# Nanobody substitutions against an RHS repeat protein

The nanobody (VHH) covered a surface of β-strands on an RHS repeat domain-containing protein from *Oceanospirillum beijerinckii*. This surface combined an aromatic patch, an exposed strand edge and a neighbouring group of acidic residues. All structures and outcomes here were computed, and none was confirmed by experiment.

Target sequence: MQVQTNQQLPVSFRYDAQGRISQRITHLEDSEKPNIRTWYYDDNGEQPVRIQWEDGTSSQFEYDVEGNLVSTVNPAGHSERYQYGAFDKLIQSTDPLGASTFYFYNKEGEFSGVANS

Starting binder sequence: QVQLQESGGGLVQAGGSLRLSCAASGRTDSILVMGWFRQAPGKEREFVTAIIWSDGSTNYADSVKGRFTISRDNAKNTAYLQMNSLKPEDTAVYYCAGIVQNEYYPSKHDQYWGQGTQVTVSS

Backbone model:
Amino acid sequence: MQVQTNQQLPVSFRYDAQGRISQRITHLEDSEKPNIRTWYYDDNGEQPVRIQWEDGTSSQFEYDVEGNLVSTVNPAGHSERYQYGAFDKLIQSTDPLGASTFYFYNKEGEFSGVANS
Amino acid sequence: QVQLQESGGGLVQAGGSLRLSCAASGRTDSILVMGWFRQAPGKEREFVTAIIWSDGSTNYADSVKGRFTISRDNAKNTAYLQMNSLKPEDTAVYYCAGIVQNEYYPSKHDQYWGQGTQVTVSS
Repeated sequence: MQVQTNQQLPVSFRYDAQGRISQRITHLEDSEKPNIRTWYYDDNGEQPVRIQWEDGTSSQFEYDVEGNLVSTVNPAGHSERYQYGAFDKLIQSTDPLGASTFYFYNKEGEFSGVANS
Repeated sequence: QVQLQESGGGLVQAGGSLRLSCAASGRTDSILVMGWFRQAPGKEREFVTAIIWSDGSTNYADSVKGRFTISRDNAKNTAYLQMNSLKPEDTAVYYCAGIVQNEYYPSKHDQYWGQGTQVTVSS
């Protein structure tokens, strides 16, 4: 007789010395190898600079001095870049092929147009 | 740091043509994009066209595709808007806008606007 359950697998979290989440560990029934997601930080960073996913791949992140995300690299190695204007509004995004999209705002600060290559 | 000056506006009959210019001065080696917006009486300002300075790629609002052409002269730091087959609905104040790389912060860009030039298309 086979019994199917809808119980969620046990999940535990670990934190670094600064109290930032560093691991999410999911234990699988009948498996000795748990699934682990790991967050990596710079010394004083509030946001992760790298996440290692449960499948062993990773993503990378860069931030400016104001904490805005300025670069991502996905598990396939494809990067996107971002630039910001007044009040941290997104002004340019650049895809992995180097194609850029520019975002215009009117004098009241409302989005009003896009130019892309 | 950058100043934009429009010229070339005026009165033209429907079906006619007009060419606008937007000359940039100041830190012109930092220009990334130049474009045109327009605002008709009682309406919101709307995007018309833009040109990306590095590769010359262009974008057009659907209402002007096939009639308007944006171009640039890198040596003069000037964008041009050739407006053909003009219609009364093209009547508006045309504003030049530019996106410029910030001098001090590589993750920042600045946006500048010109003062506008009137285009009037009579029926």

Numbering is sequential along each chain and follows no antibody scheme. Target residues are labelled as such, and all others belong to the binder.

## CDR1, CDR2 and CDR3 across the strands

Carrying Ala50 to Leu and Lys108 to Leu, the binder was predicted to bind far less well than the starting design, which remained the running best. Ala50 in CDR2 had rested on target Phe104, while Lys108 in CDR3 had formed salt bridges with target Glu66 and Asp88. No reliable complex was obtained, so crowding at position 50 and the loss of charge pairing were only possible explanations.

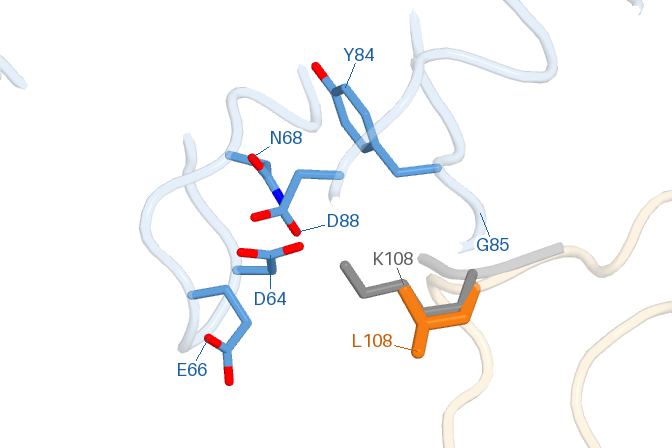
Lys108 to Leu near target Glu66, Tyr84 and Asp88, with the old side chain gray, the new one orange and target residues blue. Only one of the repeated predictions is pictured each time, with dashes for its possible hydrogen bonds; the text follows the consensus of the predictions, so the two can differ.

The predicted outcome of Asn59 to Phe with Ala97 to Tyr was a large loss of engagement. Asn59 in CDR2 had hydrogen-bonded to target Asn116, and Ala97 in CDR3 had lain against target Phe104. The variant could not be placed with confidence. Phenylalanine lacks asparagine's hydrogen-bonding amide, and tyrosine may have needed more room than position 97 offered.

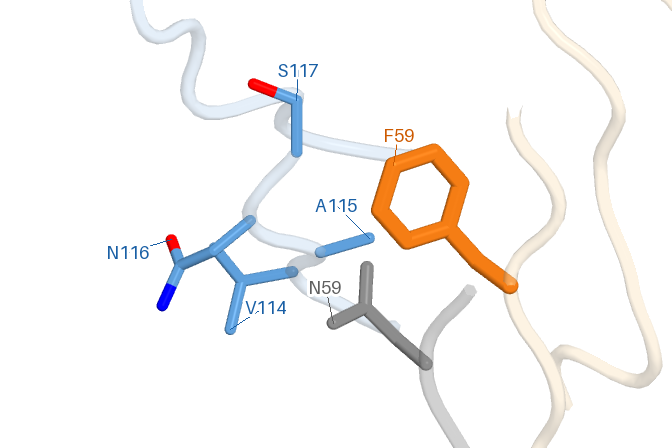
Asn59 to Phe beside target Val114, Ala115, Asn116 and Ser117.

Relative to the running best, Leu32 to Phe, Val33 to Leu and Ser107 to Ala greatly weakened the modelled association. In CDR1, Leu32 and Val33 had met target Phe102, with Val33 also reaching target Phe104. Ser107 in CDR3 had hydrogen-bonded to target Asp64. The new arrangement was uncertain, but the enlarged CDR1 side chains may have fitted the aromatic patch poorly.

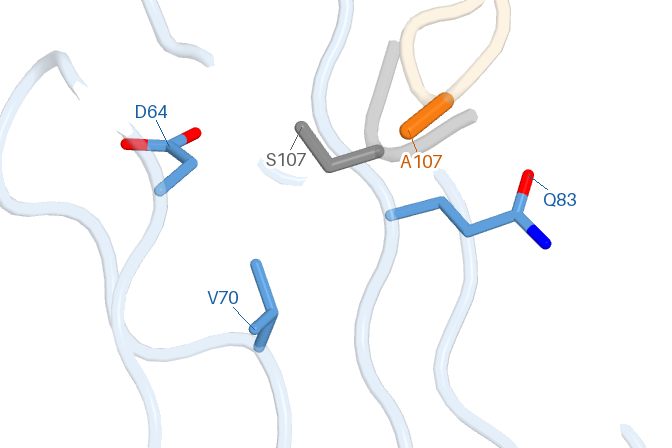
Ser107 to Ala with target Asp64, Val70 and Gln83.

The variant with Leu32 to Tyr, Ile52 to Thr and Asn59 to Asp was predicted to be a much weaker binder. Leu32 and the CDR2 residue Ile52 had both covered target Phe102. No dependable structure emerged, although added polarity near that ring could have been costly, as could replacing the amide that bonded to target Asn116 with a carboxylate.

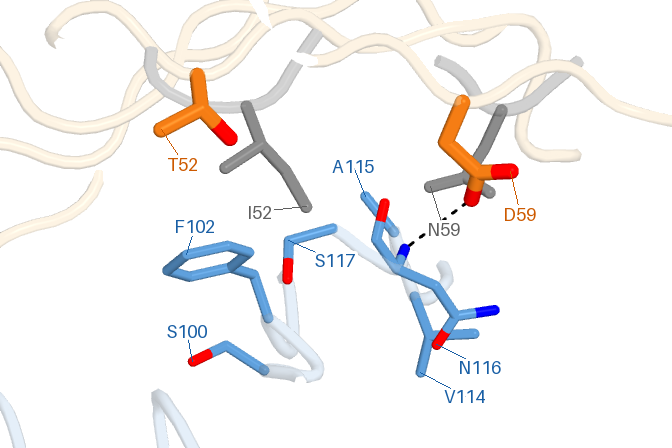
Ile52 to Thr and Asn59 to Asp near target Phe102, Ala115 and Asn116.

Val33 to Ser, Pro106 to Glu and Ser107 to His left the nanobody a stronger predicted binder, and this variant became the running best. Ser33 kept valine's contacts with target Phe102 and Phe104, while Glu106 in CDR3, like the proline, only grazed target Gln83. His107 gave up the hydrogen bond to target Asp64 and lay against target Val70, preserving the backbone pairing with target Tyr84.

Elsewhere, framework Phe37 gained contact with target Tyr105 and Asn106. However, Glu44 approached the like-charged target Glu110, and some packing was lost, including that of Gln111 on target Phe104. The new packing may have outweighed these costs, but no single substitution could be credited.

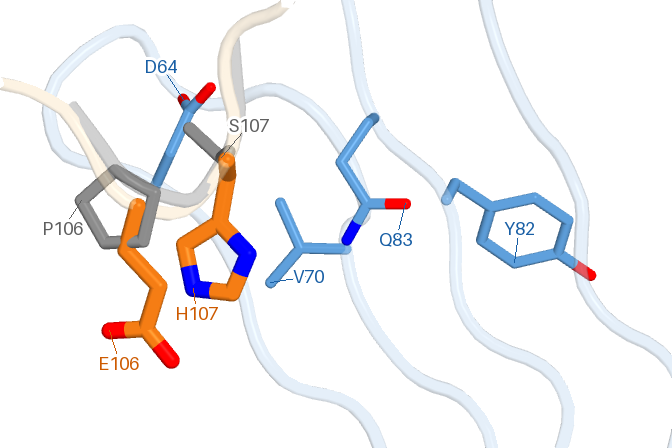
Ser107 to His and Pro106 to Glu with target Asp64, Val70, Tyr82 and Gln83.

## The aromatic patch and the strand edge

With Ser33 to Tyr, Asp55 to Asn and Ile99 to Met, predicted binding was severely impaired in relation to the running best. Ser33 and the CDR3 residue Ile99 had both touched target Phe102 and Phe104. The binder shifted, and their replacements met target Tyr103 and Phe111 instead, while position 55 in CDR2 lost its hydrogen bond to target Ser117. The longer side chains may not have fitted the original arrangement.

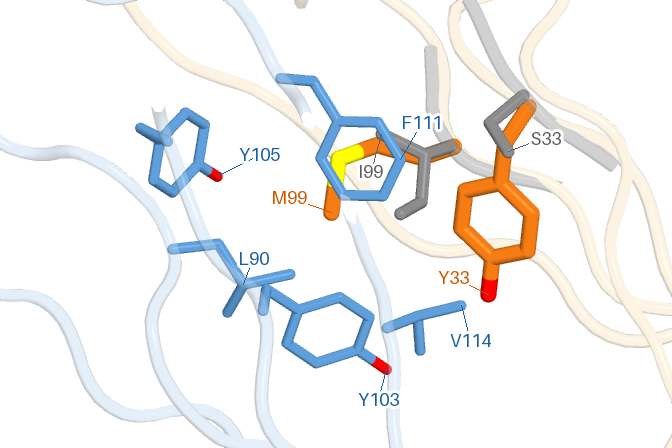
Ile99 to Met and Ser33 to Tyr near target Leu90, Tyr103, Phe111 and Val114, with the old binder laid onto the new pose.

The computed result of Glu106 to Tyr with Lys108 to Thr was a loss of engagement. Position 106 still made only glancing contact with target Gln83. Thr108 merely brushed target Tyr84 and Gly85, and the salt bridges to target Glu66 and Asp88 disappeared. Removing a long, positive side chain from this acidic region was the likelier cause, although the substitutions were not tested separately.

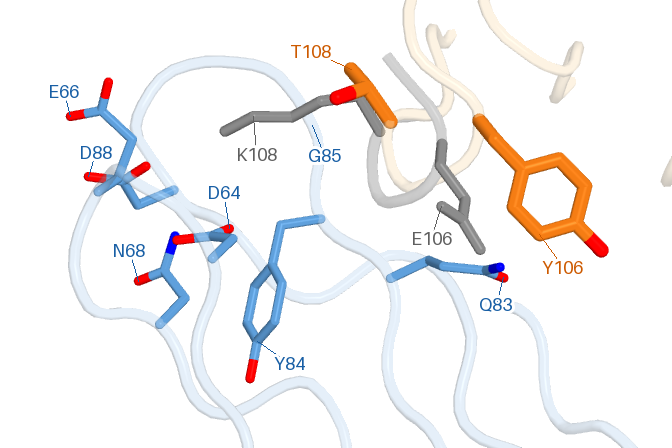
Lys108 to Thr and Glu106 to Tyr with target Glu66, Gln83, Tyr84 and Asp88.

Together, Gly35 to Ala, Ile52 to Thr and His109 to Thr sharply weakened the predicted association. Ala35 in CDR1 pressed on target Phe104, which glycine had scarcely reached, and framework Phe47 lost contact with that ring. Thr52 stayed on target Phe102 and hydrogen-bonded to the backbone of target Asn116. In CDR3, Thr109 kept the backbone pairing with target Tyr84 but lost histidine's hydrogen bond to target Gln92. Since Lys108 also gained a salt bridge to target Asp64, the contacts did not readily explain so large a loss.

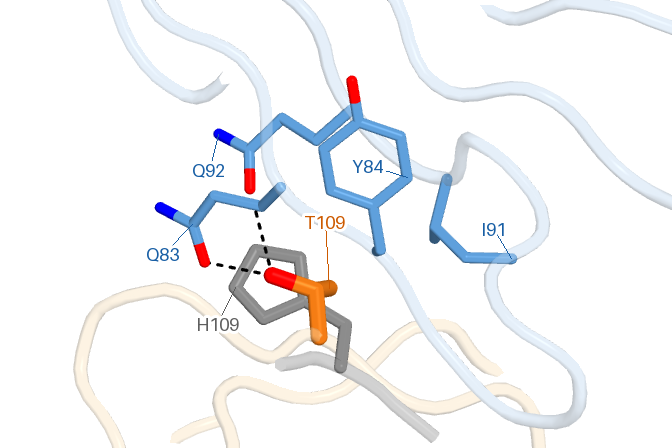
His109 to Thr among target Gln83, Tyr84, Ile91 and Gln92.

As a variant of the running best, the design with Leu32 to Trp, Ser33 to Thr and Ala50 to Gly was a far weaker binder in the prediction. The replaced residues had together covered target Phe102 and Phe104, and their successors could not be located reliably. Extra bulk in CDR1, or the removal of alanine's methyl group, may have spoiled the fit over these rings.

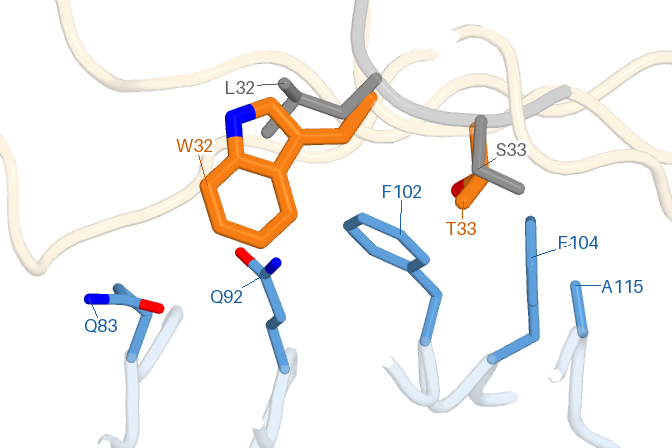
Leu32 to Trp and Ser33 to Thr, laid onto the earlier design's pose, near target Phe102 and Phe104.

Gly35 to Ser, Asn59 to Met and Glu106 to Phe left the binder with much lower predicted affinity. In the running best, Asn59 lay against target Val114 and Ala115, whereas Gly35 and Glu106 hardly met the target. The variant had no well-defined binding mode, and those earlier contacts gave no clear explanation. Limited room at position 35, beside target Phe104, was one possibility.

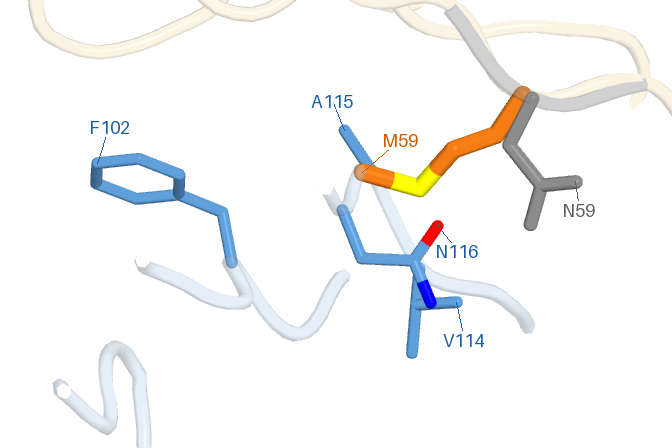
Asn59 to Met, laid onto the earlier design's pose, beside target Val114, Ala115 and Asn116.

Carrying Leu32 to Gln, Lys108 to Leu and His109 to Asp, the binder was heavily impaired in modelled binding. Leu32 had contacted target Phe102, Lys108 had paired with target Glu66 and Asp88, and His109 had bonded to target Gln92. Without a trustworthy complex, the cause remained open. Losing the positive charge or placing a polar amide against the aromatic ring could each have contributed.

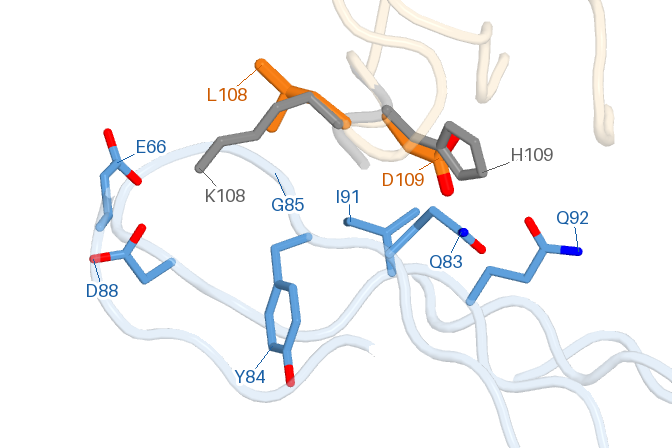
Lys108 to Leu and His109 to Asp, laid onto the earlier design's pose, near target Glu66, Gln83, Asp88 and Gln92.

The expected effect of Leu32 to Pro, Ser33 to Asp and Ala50 to Val on engagement was a large loss. The original side chains had sat over target Phe102 and Phe104, and the variant's placement was uncertain. Proline may have distorted CDR1, aspartate may have brought a charge into a nonpolar contact, or valine may have crowded target Phe104.

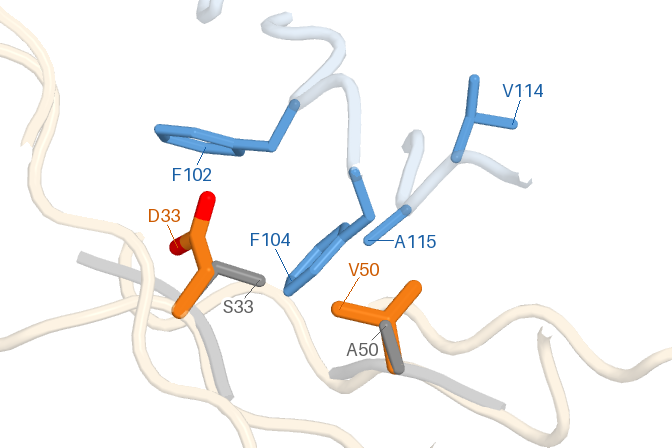
Ser33 to Asp and Ala50 to Val, laid onto the earlier design's pose, with target Phe102 and Phe104.

## The CDR2 and CDR3 flanks

Relative to the running best, Ile52 to Val with His109 to Asp strengthened the predicted association, and both were carried forward. The smaller Val52 retained isoleucine's contacts with target Phe102, Ala115 and Asn116. Asp109 hydrogen-bonded to target Gln83 instead of target Gln92, while keeping its contact with target Ile91 and backbone pairing with target Tyr84. The backbone of Glu106 also gained a hydrogen bond to target Gln83.

Better hydrogen bonding along this strand may explain the gain, although neither substitution was isolated. Asp109 had also been present in the much weaker predicted binder with Gln32 and Leu108, which suggested that those partners had driven that loss.

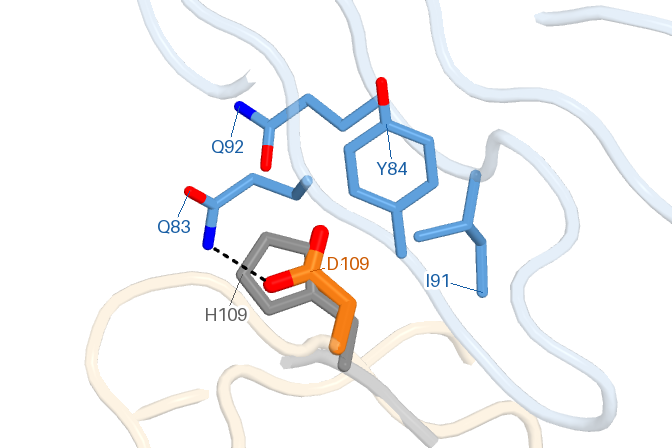
His109 to Asp among target Gln83, Tyr84, Ile91 and Gln92.

The variant with Ile51 to Phe and Val52 to Tyr was computed to be a far weaker binder than the new running best. In CDR2, Ile51 had only skimmed target Ala115, while Val52 had fitted against target Phe102, Ala115 and Asn116. No credible arrangement was found, possibly because adjacent aromatic rings overfilled this space or altered the loop.

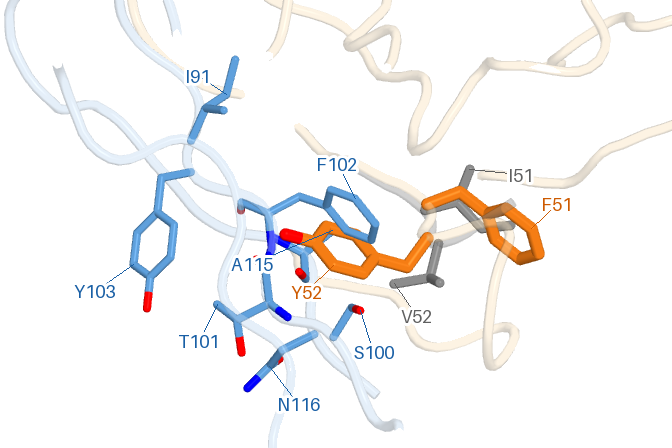
Val52 to Tyr and Ile51 to Phe, laid onto the earlier design's pose, near target Phe102, Ala115 and Asn116.

Asn59 to Tyr, Ile99 to Gly and Asp109 to Pro left a much weaker predicted binder. Asn59 had bonded to target Asn116, and Ile99 had spanned target Ile91, Phe102 and Phe104. The new contacts could not be established. Glycine removes that hydrophobic side chain, however, and proline lacks a backbone NH, so it may have disrupted the pairing of position 109 with target Tyr84.

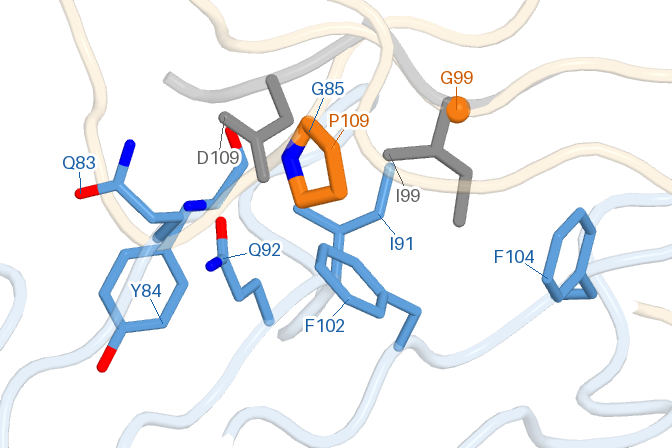
Asp109 to Pro and Ile99 to Gly, laid onto the earlier design's pose, with target Tyr84, Ile91, Phe102 and Phe104.

With Asp55 to Tyr and Ile99 to Trp, the binder was greatly impaired in predicted binding. Asp55 had hydrogen-bonded to target Ser117, and Ile99 had occupied the hydrophobic centre of the interface. The variant's position on the target was unresolved. Tryptophan may have been too large for the space bounded by target Ile91, Phe102 and Phe104.

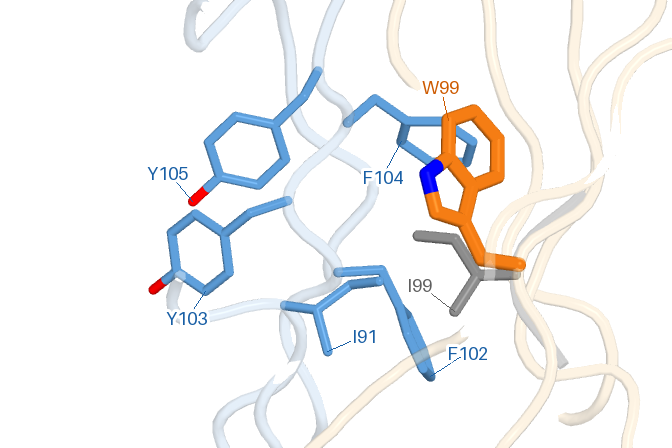
Ile99 to Trp, laid onto the earlier design's pose, near target Ile91, Phe102 and Phe104.

The modelled outcome of His107 to Pro, Lys108 to Leu and Asp109 to Leu was a large loss of engagement. Pro107 lost both the contact with target Val70 and the backbone hydrogen bond to target Tyr84. Leu108 rested on target Gly85 without lysine's salt bridges. Leu109 kept its backbone pairing, but the hydrogen bonds from positions 106 and 109 to target Gln83 vanished. Nonpolar contact apparently could not replace this polar network.

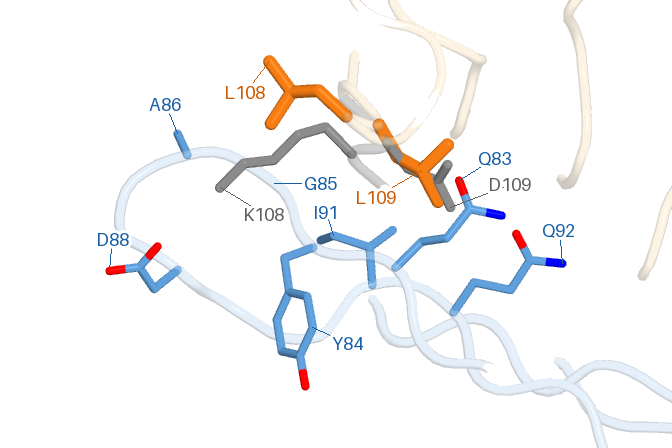
Asp109 to Leu and Lys108 to Leu with target Gln83, Tyr84, Gly85, Asp88 and Ile91.

## The whole interface

The best design overall carried Val33 to Ser, Ile52 to Val, Pro106 to Glu, Ser107 to His and His109 to Asp. It was predicted to bind far better than the starting design, and its interface was modelled with confidence.

Final binder sequence: QVQLQESGGGLVQAGGSLRLSCAASGRTDSILSMGWFRQAPGKEREFVTAIVWSDGSTNYADSVKGRFTISRDNAKNTAYLQMNSLKPEDTAVYYCAGIVQNEYYEHKDDQYWGQGTQVTVSS

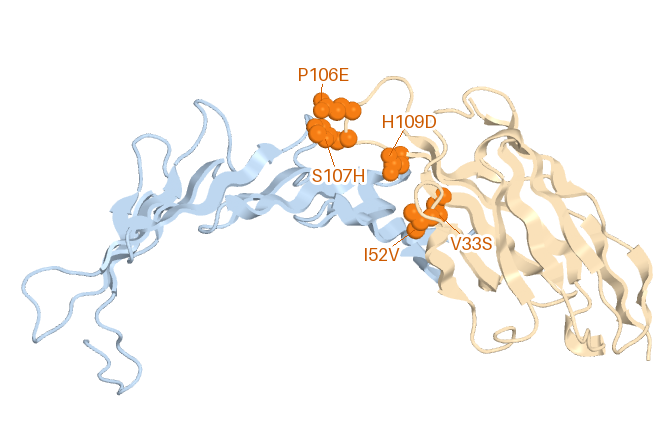
The final complex, with the target pale blue, the binder pale orange and side chains that differ from the start as orange spheres.

Because every variant combined substitutions, the preferences at individual positions remain inferences. Over target Phe102 and Phe104, the predictions favored aliphatic side chains of moderate size (Leu32, Val52 and Ile99) beside small ones (Ser33, Gly35, Ala50 and Ala97), flanked by framework Phe37 and Phe47. At the margin, they favored keeping polar Asn59 and Asp55 to bond with target Asn116 and Ser117.

Along the strand edge, the predictions favored backbone pairing of positions 107 and 109 with target Tyr84, together with histidine at 107 against target Val70. They also favored a positive Lys108 for target Glu66 and Asp88, and a hydrogen-bond acceptor such as Asp109 for target Gln83. They argued against adding bulk or charge over the aromatic patch, removing the Ile99 side chain, neutralizing position 108, or placing proline where the backbones paired.